# Substitutions in a nanobody designed against ferrous iron transport protein A

The target is ferrous iron transport protein A from the TACK group.

Target sequence: MNNSDENKKRVSLTELRAGESGTVVAIIPSHGRGRGCGHARRIMEMGITPGTRITVIGSAPFHGPIEVLVRGSRIVVGRGIAERIIVEVYRSNGKDD

Starting nanobody, numbered sequentially like the target: QVQLVESGGGLVQAGGSLRLSCAASGFTIRNSYLYWYRQAPGKEREWVAAINNDGSRTRYADSVKGRFTISRDNAKNTVYLQMNSLKPEDTAVYYCNVIHPSPTGIYEKYWGQGTQVTVSA

The two are predicted to dock like this:
């Protein structure tokens, strides 16, 4: 099998730095209060769906909310929501520094 | 309807002081992240000061550290910026920025209209 994919990493949106982009690959379900659609449905209603490109514009100081660009729109998501958004990015495998 | 209204700007001599206020309506600033930004003519808007959602920690841009103090008064629904030892390079429009939690876990970002601060030499 070709190992060209070894530089692809799946990380939560919270692990992206300002200016980094990734492709959404999964949204981790929440079983919080309310109906079973929870935060995952709301995330998808914002246009954050698997296959979607998402770019971190920045985060507010003190581990504050994260502003992202998605489908040409800027939205601000809390870190609890952002942790549930899994993106695929290209990065080294951590072999180097 | 959400509004942020800045006040307290004006013309002041270098070395002087001003206190900016940002009064919020249509929501409570409790649990919000509160920020001051400024923009000089022809420049990008830059961050100046922050106070976190429970008020326990503050941070400042290096250029204003030791001279400016951000604070909040949840009872008056107002955030403040005390600006001391003002310099001509502090001349800018100052904007209040609030990042407010919603029930959905999405944060709403609100901006005020800005208040002009002019520091003469």
């Amino acid at each position: 099998m070709n190992n060209s994919d070894e530089n692809k990493k799946r990380v939560s949106l919270t692990e992206l730095r300002a200016g980094e982009s990734g492709t959404v690959v999964a949204i981790i379900p929440s079983h919080g209060r309310g109906r079973g659609c929870g935060h995952a449905r709301r995330i998808m209603e914002m246009g954050i769906t698997p296959g979607t490109r998402i770019t971190v514009i920045g985060s507010a100081p003190f581990h504050g909310p994260i502003e992202v660009l998605v489908r040409g729109s800027r939205i601000v998501v809390g870190r609890g929501i952002a942790e549930r958004i899994i993106v695929e990015v290209y990065r080294s495998n951590g072999k180097d520094d | 309807q959400v509004q942020l209204v800045e006040s307290g700007g004006g013309l002041v001599q270098a070395g002087g002081s001003l206190r900016l206020s940002c009064a919020a309506s249509g929501f409570t600033i409790r649990n919000s992240y509160l920020y001051w930004y400024r923009q000089a003519p022809g420049k990008e808007r830059e961050w100046v000061a922050a106070i976190n959602n429970d008020g326990s920690r503050t941070r400042y841009a290096d250029s204003v550290k030791g001279r400016f103090t951000i604070s909040r008064d949840n009872a008056k629904n107002t955030v403040y910026l005390q600006m001391n030892s003002l310099k001509p390079e502090d001349t800018a429009v100052y904007y209040c920025n609030v990042i407010h939690p919603s029930p959905t876990g999405i944060y709403e970002k609100y901006w005020g209209q800005g208040t002009q601060v002019t520091v003469s030499a």

All structures and outcomes here are computed, and no affinity has been measured.

1. The first variant changes I to V at position 106 in the binder's CDR3, where isoleucine rests against the target's M46. Predicted binding is essentially unchanged, and the starting design remains the baseline. Valine still reaches M46, so the missing methyl group seems to matter little.

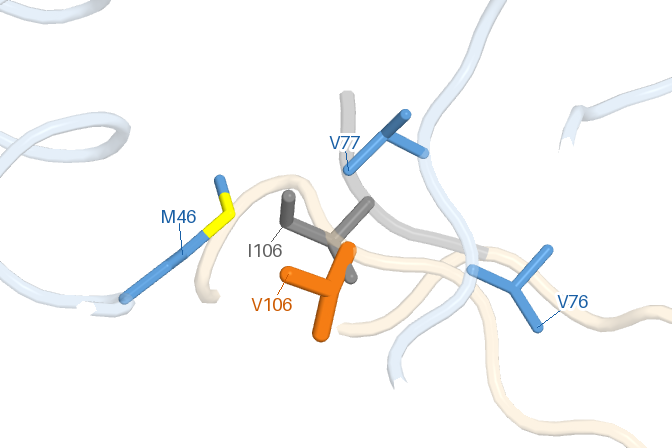
I to V at position 106 beside target M46, V76 and V77, with the old side chain gray, the new one orange and target residues blue. Throughout, dashed lines are the polar contacts of just the one model drawn; a bond that most other predictions lack is treated as absent in the text.

2. In CDR1, Y33 lies against the target's G64 and P65. With Y to T at position 33, predicted affinity falls, and the substitution is dropped. The variant cannot be placed reliably on the target. Glycine and proline offer a surface well suited to an aromatic ring, which threonine is probably too short to cover.

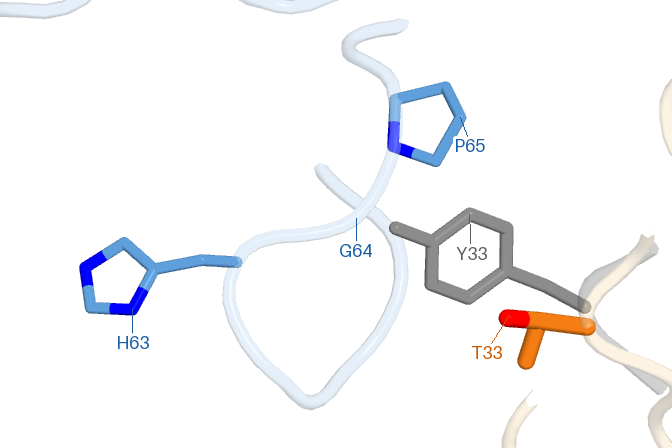
Y to T at position 33 near target H63, G64 and P65, with the variant laid onto the earlier design's pose.

3. Next comes T to I at position 104, a CDR3 residue touching R42 in a target helix. Predicted affinity holds steady, so the baseline stands. Isoleucine reaches the target's H39 as well as R42, but extra hydrocarbon against these polar residues apparently adds little.

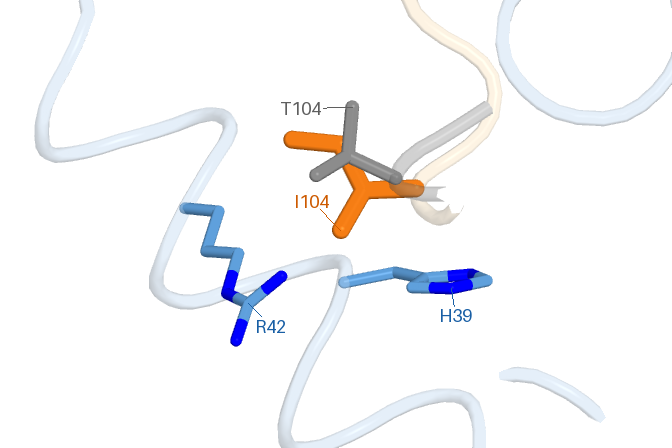
T to I at position 104, with target H39 and R42.

4. The binder's R57, in CDR2, only grazes the target's F62. Substituting R to E at position 57 leaves predicted binding about the same and is not retained. Glutamate makes fuller contact with F62, yet the indifference to charge reversal suggests that charge matters little here.

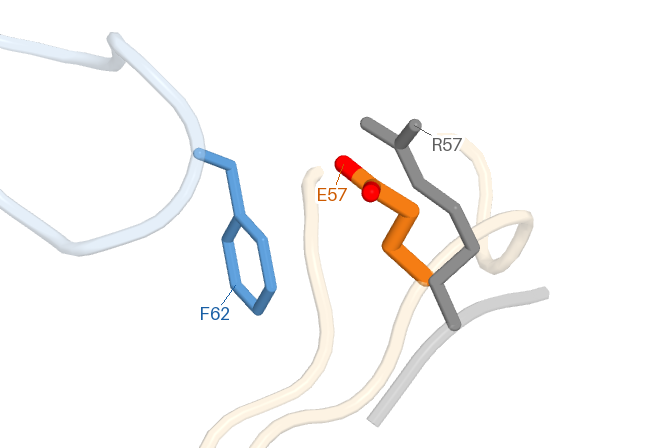
R to E at position 57, with target F62.

5. This variant has T to S at position 104, replacing the threonine that meets the target's R42. Predicted binding is much as before, and threonine stays. Serine hardly reaches R42. Since larger and smaller residues fare alike, this side chain probably contributes little.

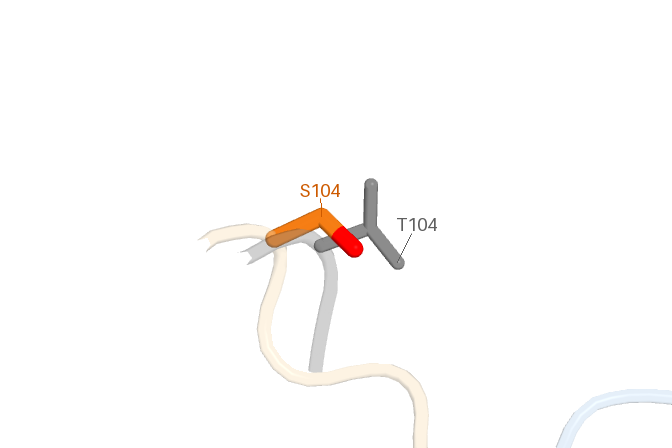
T to S at position 104, with the old binder laid onto the new pose and no target residue close enough to draw.

6. R to G at position 57 removes the side chain that brushes the target's F62. Predicted affinity rises, and this variant becomes the baseline. Glycine's contact with F62 is just as marginal, so contacts do not explain the gain. CDR2 may favor a backbone shape that glycine adopts more easily.

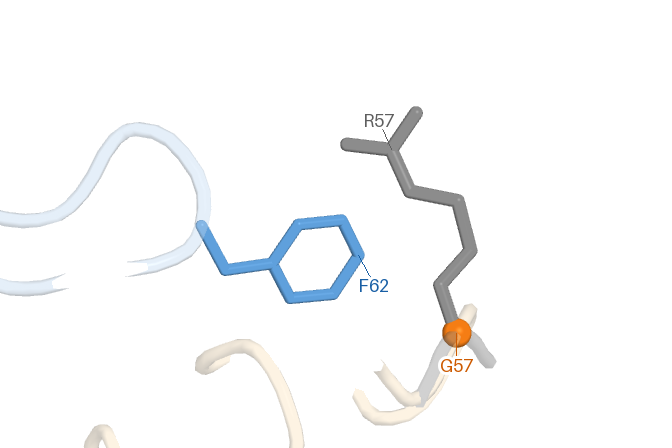
R to G at position 57 near target F62, with the old binder laid onto the new pose.

7. Also in CDR2, N52 sits against the target's F62. The variant with N to W at position 52 is expected to be a weaker binder and is set aside. Tryptophan still contacts F62, and the binder's I106 newly reaches target I75. These contacts do not account for the loss, though the bulky ring may crowd CDR2.

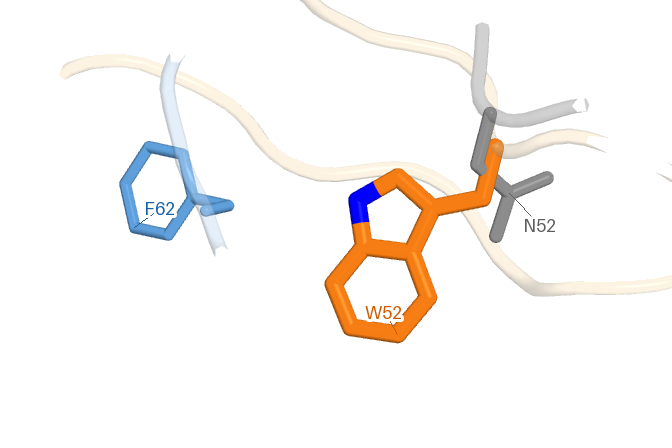
N to W at position 52, with target F62.

8. G to A at position 57 adds a methyl group where glycine skims the target's F62. Predicted binding is reduced, so glycine stays. Alanine has no consistent target contact. That so small an addition has a cost fits a backbone preference for glycine.

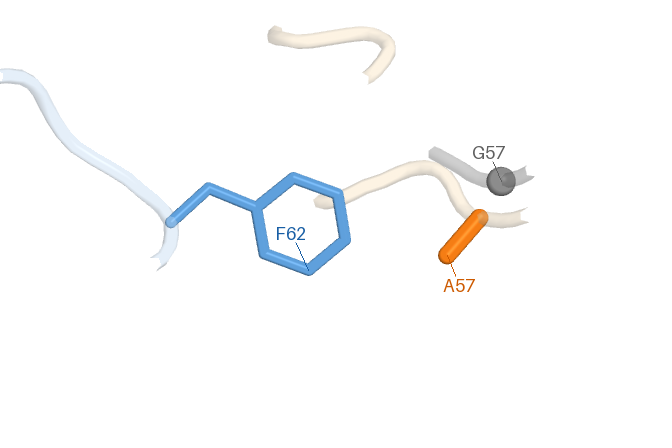
G to A at position 57, with target F62.

9. Two substitutions come together: Y to K at position 35 in CDR1 and I to Y at position 106. Y35 lies against the target's A60 and P61 and hydrogen-bonds to the P61 backbone, while I106 touches target M46. Predicted affinity falls sharply, and neither is kept. No dependable binding pose emerges. A charge beside nonpolar A60 and P61 could be responsible, as could bulk at 106, but the effects cannot be separated.

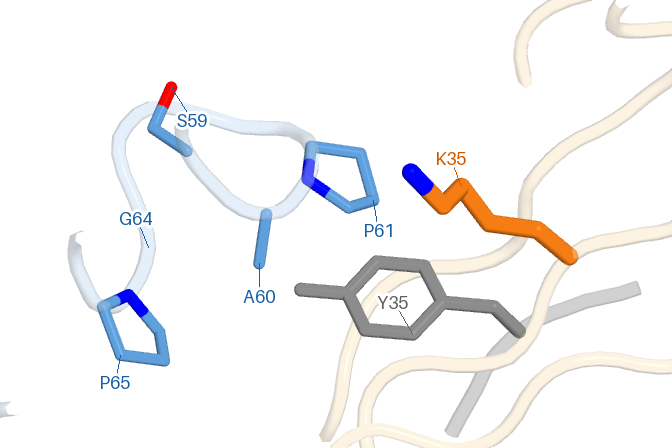
Y to K at position 35, with target S59, A60, P61, G64 and P65.

10. This variant combines D to S at position 54 in CDR2 with I to L at position 106. D54 has no consistent target contact, and I106 meets the target's M46. Predicted binding is improved, and both enter the baseline. S54 also stays clear of the target, while L106 touches I75 as well as M46. Leucine's shape may suit this hydrophobic patch, but losing aspartate's charge could also contribute.

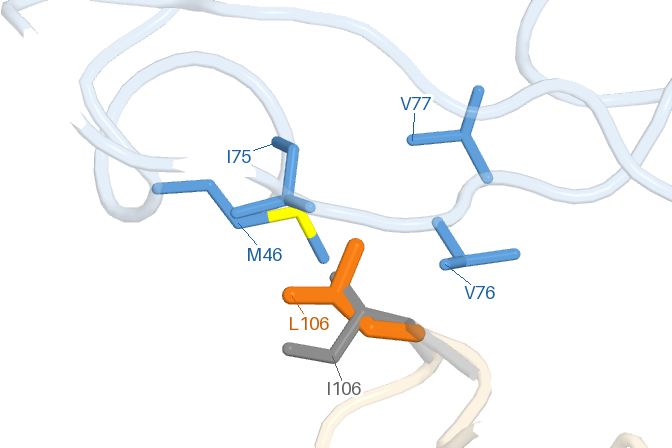
I to L at position 106, with target M46, I75, V76 and V77.

11. Y to L at position 35 replaces the tyrosine that covers the target's A60 and P61 and bonds to the P61 backbone. Predicted affinity is lower, and the baseline is kept. Leucine touches only P61 and has no hydroxyl for the hydrogen bond, which probably explains the loss. Elsewhere, binder L106 loses target I75. The binder's Y33 gains contact with F62, A50 with P61, and G105 a backbone hydrogen bond with G78, without making up the difference.

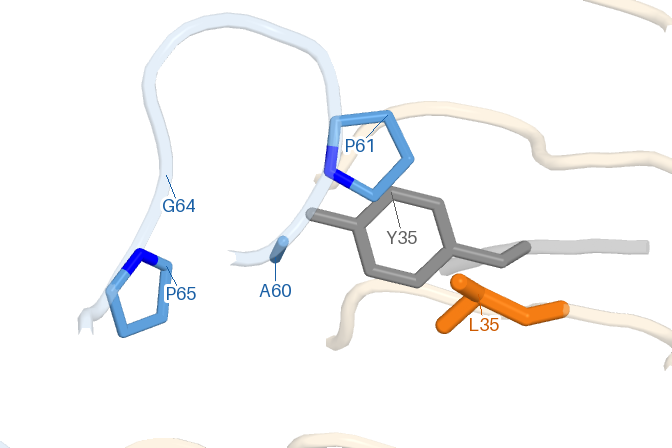
Y to L at position 35, with target A60, P61, G64 and P65.

12. The same tyrosine, against target A60 and P61, is changed from Y to R at position 35. Predicted binding is greatly reduced, so Y35 remains. The variant's placement on the target is uncertain. Arginine can donate hydrogen bonds, but its charge is probably ill suited to this nonpolar surface.

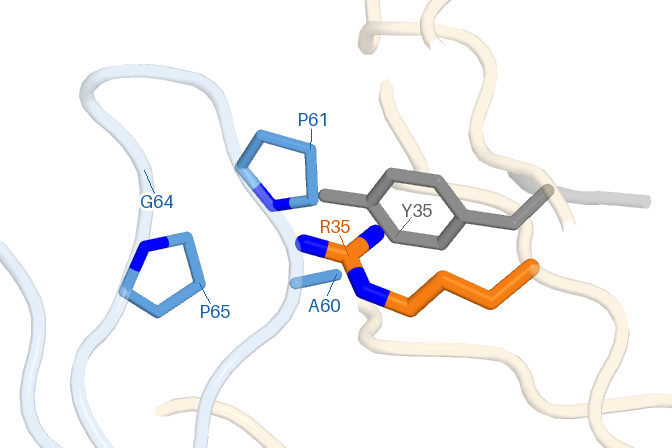
Y to R at position 35, with target A60, P61, G64 and P65.

13. Here T to I at position 58 in CDR2 accompanies Y to W at position 107 in CDR3. T58 grazes the target's F62. Y107 lies along target P65, V76, V77 and G78, with a backbone-to-backbone hydrogen bond to V76. Predicted affinity falls, and both are discarded. The new residues keep the same contacts, leaving the loss unexplained and attributable to neither alone.

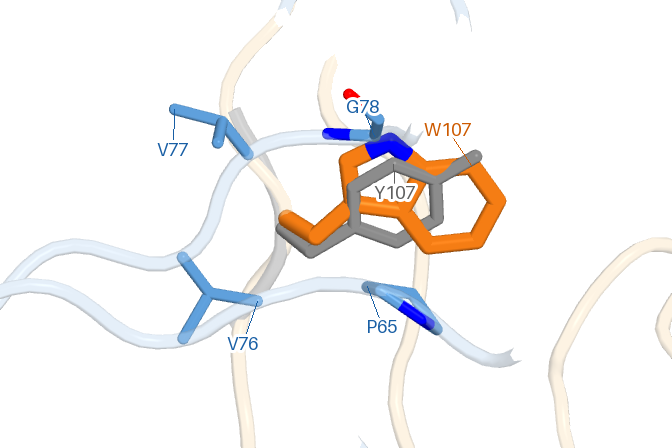
Y to W at position 107, with target P65, V76, V77 and G78.

14. G to V at position 57 again replaces the glycine that brushes the target's F62. This variant is expected to be a much weaker binder and is not adopted. Valine makes no lasting target contact. Branching next to the backbone restricts its conformations, which would explain why it costs more than alanine if CDR2 needs a glycine-like shape.

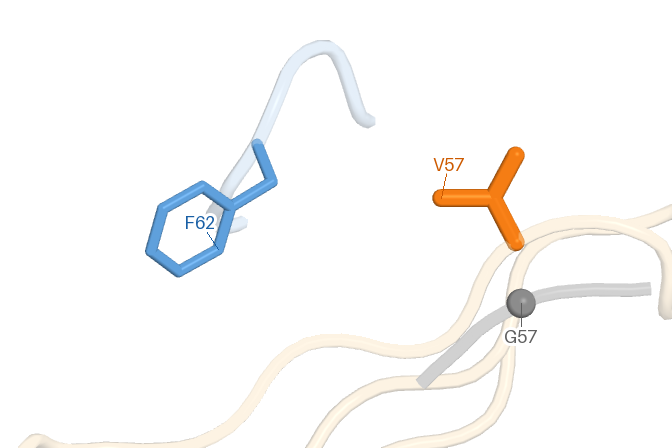
G to V at position 57, with target F62.

15. CDR3 receives G to A at position 105 and Y to R at position 107. G105 lightly touches the target's R42, M46 and I81, while Y107 covers P65 and V76 to G78 and bonds to the V76 backbone. Predicted affinity is far lower, leaving the baseline in place. The complex cannot be modelled with confidence. Exchanging a ring for a charge on a hydrophobic surface is a plausible cause, although alanine's share is unknown.

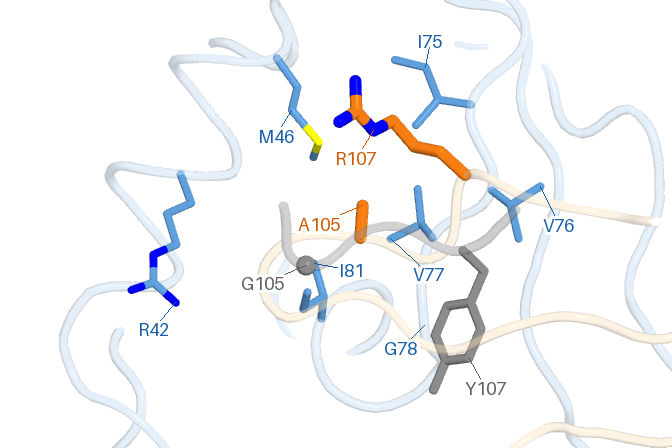
Y to R at position 107 and G to A at position 105, with target R42, M46, I75, V76, V77, G78 and I81.

16. In CDR3, I99 touches the target's P65. With I to F at position 99, predicted affinity rises, giving a new baseline. Phenylalanine spans target A60, P65 and V76, and contact with target V77 passes from the binder's Y107 to L106. The larger ring probably fills nonpolar space that isoleucine leaves open.

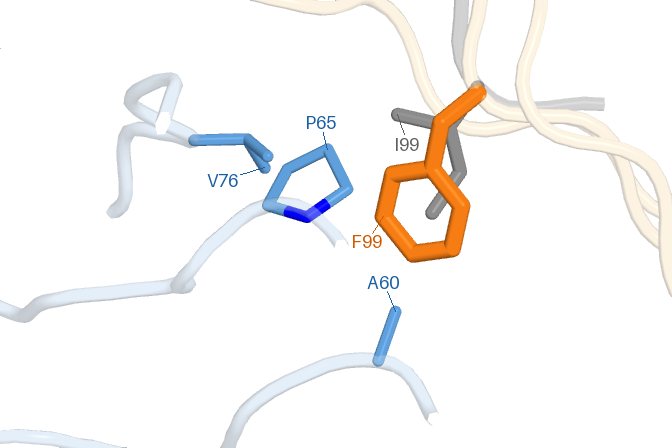
I to F at position 99, with target A60, P65 and V76.

17. Y to T at position 33 is paired with G to Y at position 57. Y33 rests on the target's G64 and P65, and G57 skims F62. Predicted binding is heavily reduced, and neither is carried forward. Neither new residue holds a target contact. The binder's Y37 loses P61 and N52 loses F62, while W47 gains F62, T104 gains R42 and Y107 regains V77. Earlier losses of Y33 and G57 were each costly, so both substitutions may contribute.

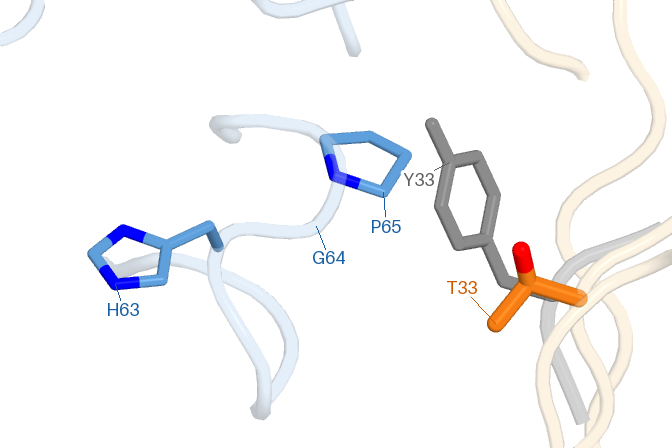
Y to T at position 33, with target H63, G64 and P65.

18. G to P at position 105 replaces a CDR3 glycine in faint contact with the target's G78 and I81. Predicted affinity is higher, and the variant becomes the baseline. Proline nestles against target H39, R42, I43 and I81 and forms a backbone hydrogen bond with G78. The backbones of binder P103 and T104 now hydrogen-bond to R42, which P103 also lies against, though L106 loses V77. Proline probably both fills a hollow and steadies the loop.

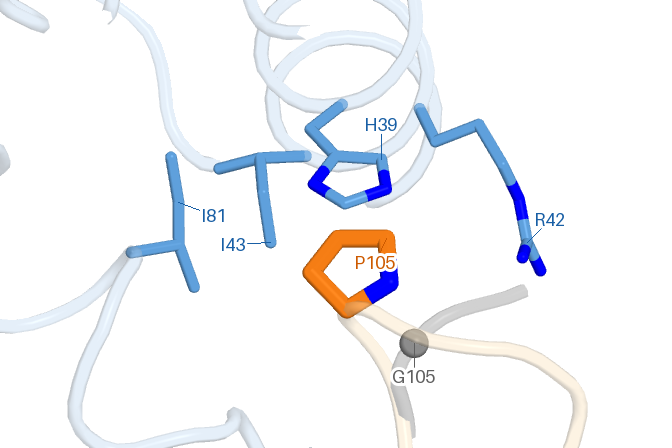
G to P at position 105, with target H39, R42, I43 and I81.

The best design overall carries S54, G57, F99, P105 and L106. Its interface is modelled with confidence, and its predicted affinity is far higher than the starting design's.

Final sequence: QVQLVESGGGLVQAGGSLRLSCAASGFTIRNSYLYWYRQAPGKEREWVAAINNSGSGTRYADSVKGRFTISRDNAKNTVYLQMNSLKPEDTAVYYCNVFHPSPTPLYEKYWGQGTQVTVSA

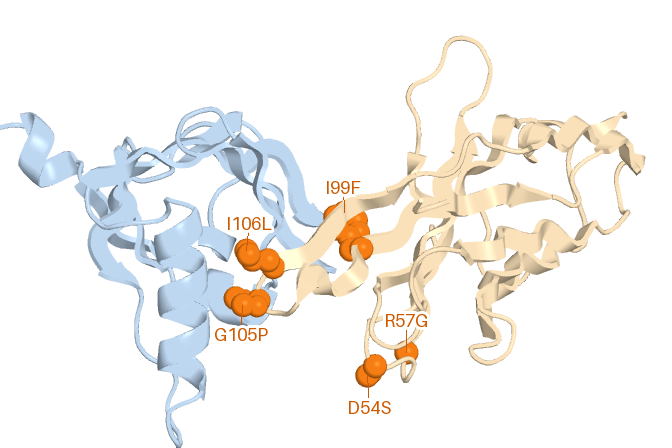
The final complex, with the target pale blue, the binder pale orange and side chains that differ from the start as orange spheres.

Against this target, the predictions favor aromatic rings over the nonpolar surface formed by A60, P61, G64, P65 and V76. The binder supplies these through Y33, F99, Y107 and Y35, which also hydrogen-bonds to the P61 backbone. Framework Y37 and W47 flank target P61, while binder A50, N52 and R59 surround target F62. Nearby, position 57 does best as glycine.

At the target's helical surface, the predictions favor proline at binder position 105 and an aliphatic residue at 106 against M46, while position 104 tolerates varied side chains. CDR3 backbone hydrogen bonds to target R42, V76 and G78 complete the interface, along with an untested salt bridge from binder K109 to target E67.

The predictions disfavor threonine at binder position 33, leucine or a positive charge at 35, tryptophan at 52, and alanine or especially valine at 57. Replacing Y107 also looks risky, though it is only tried alongside other substitutions.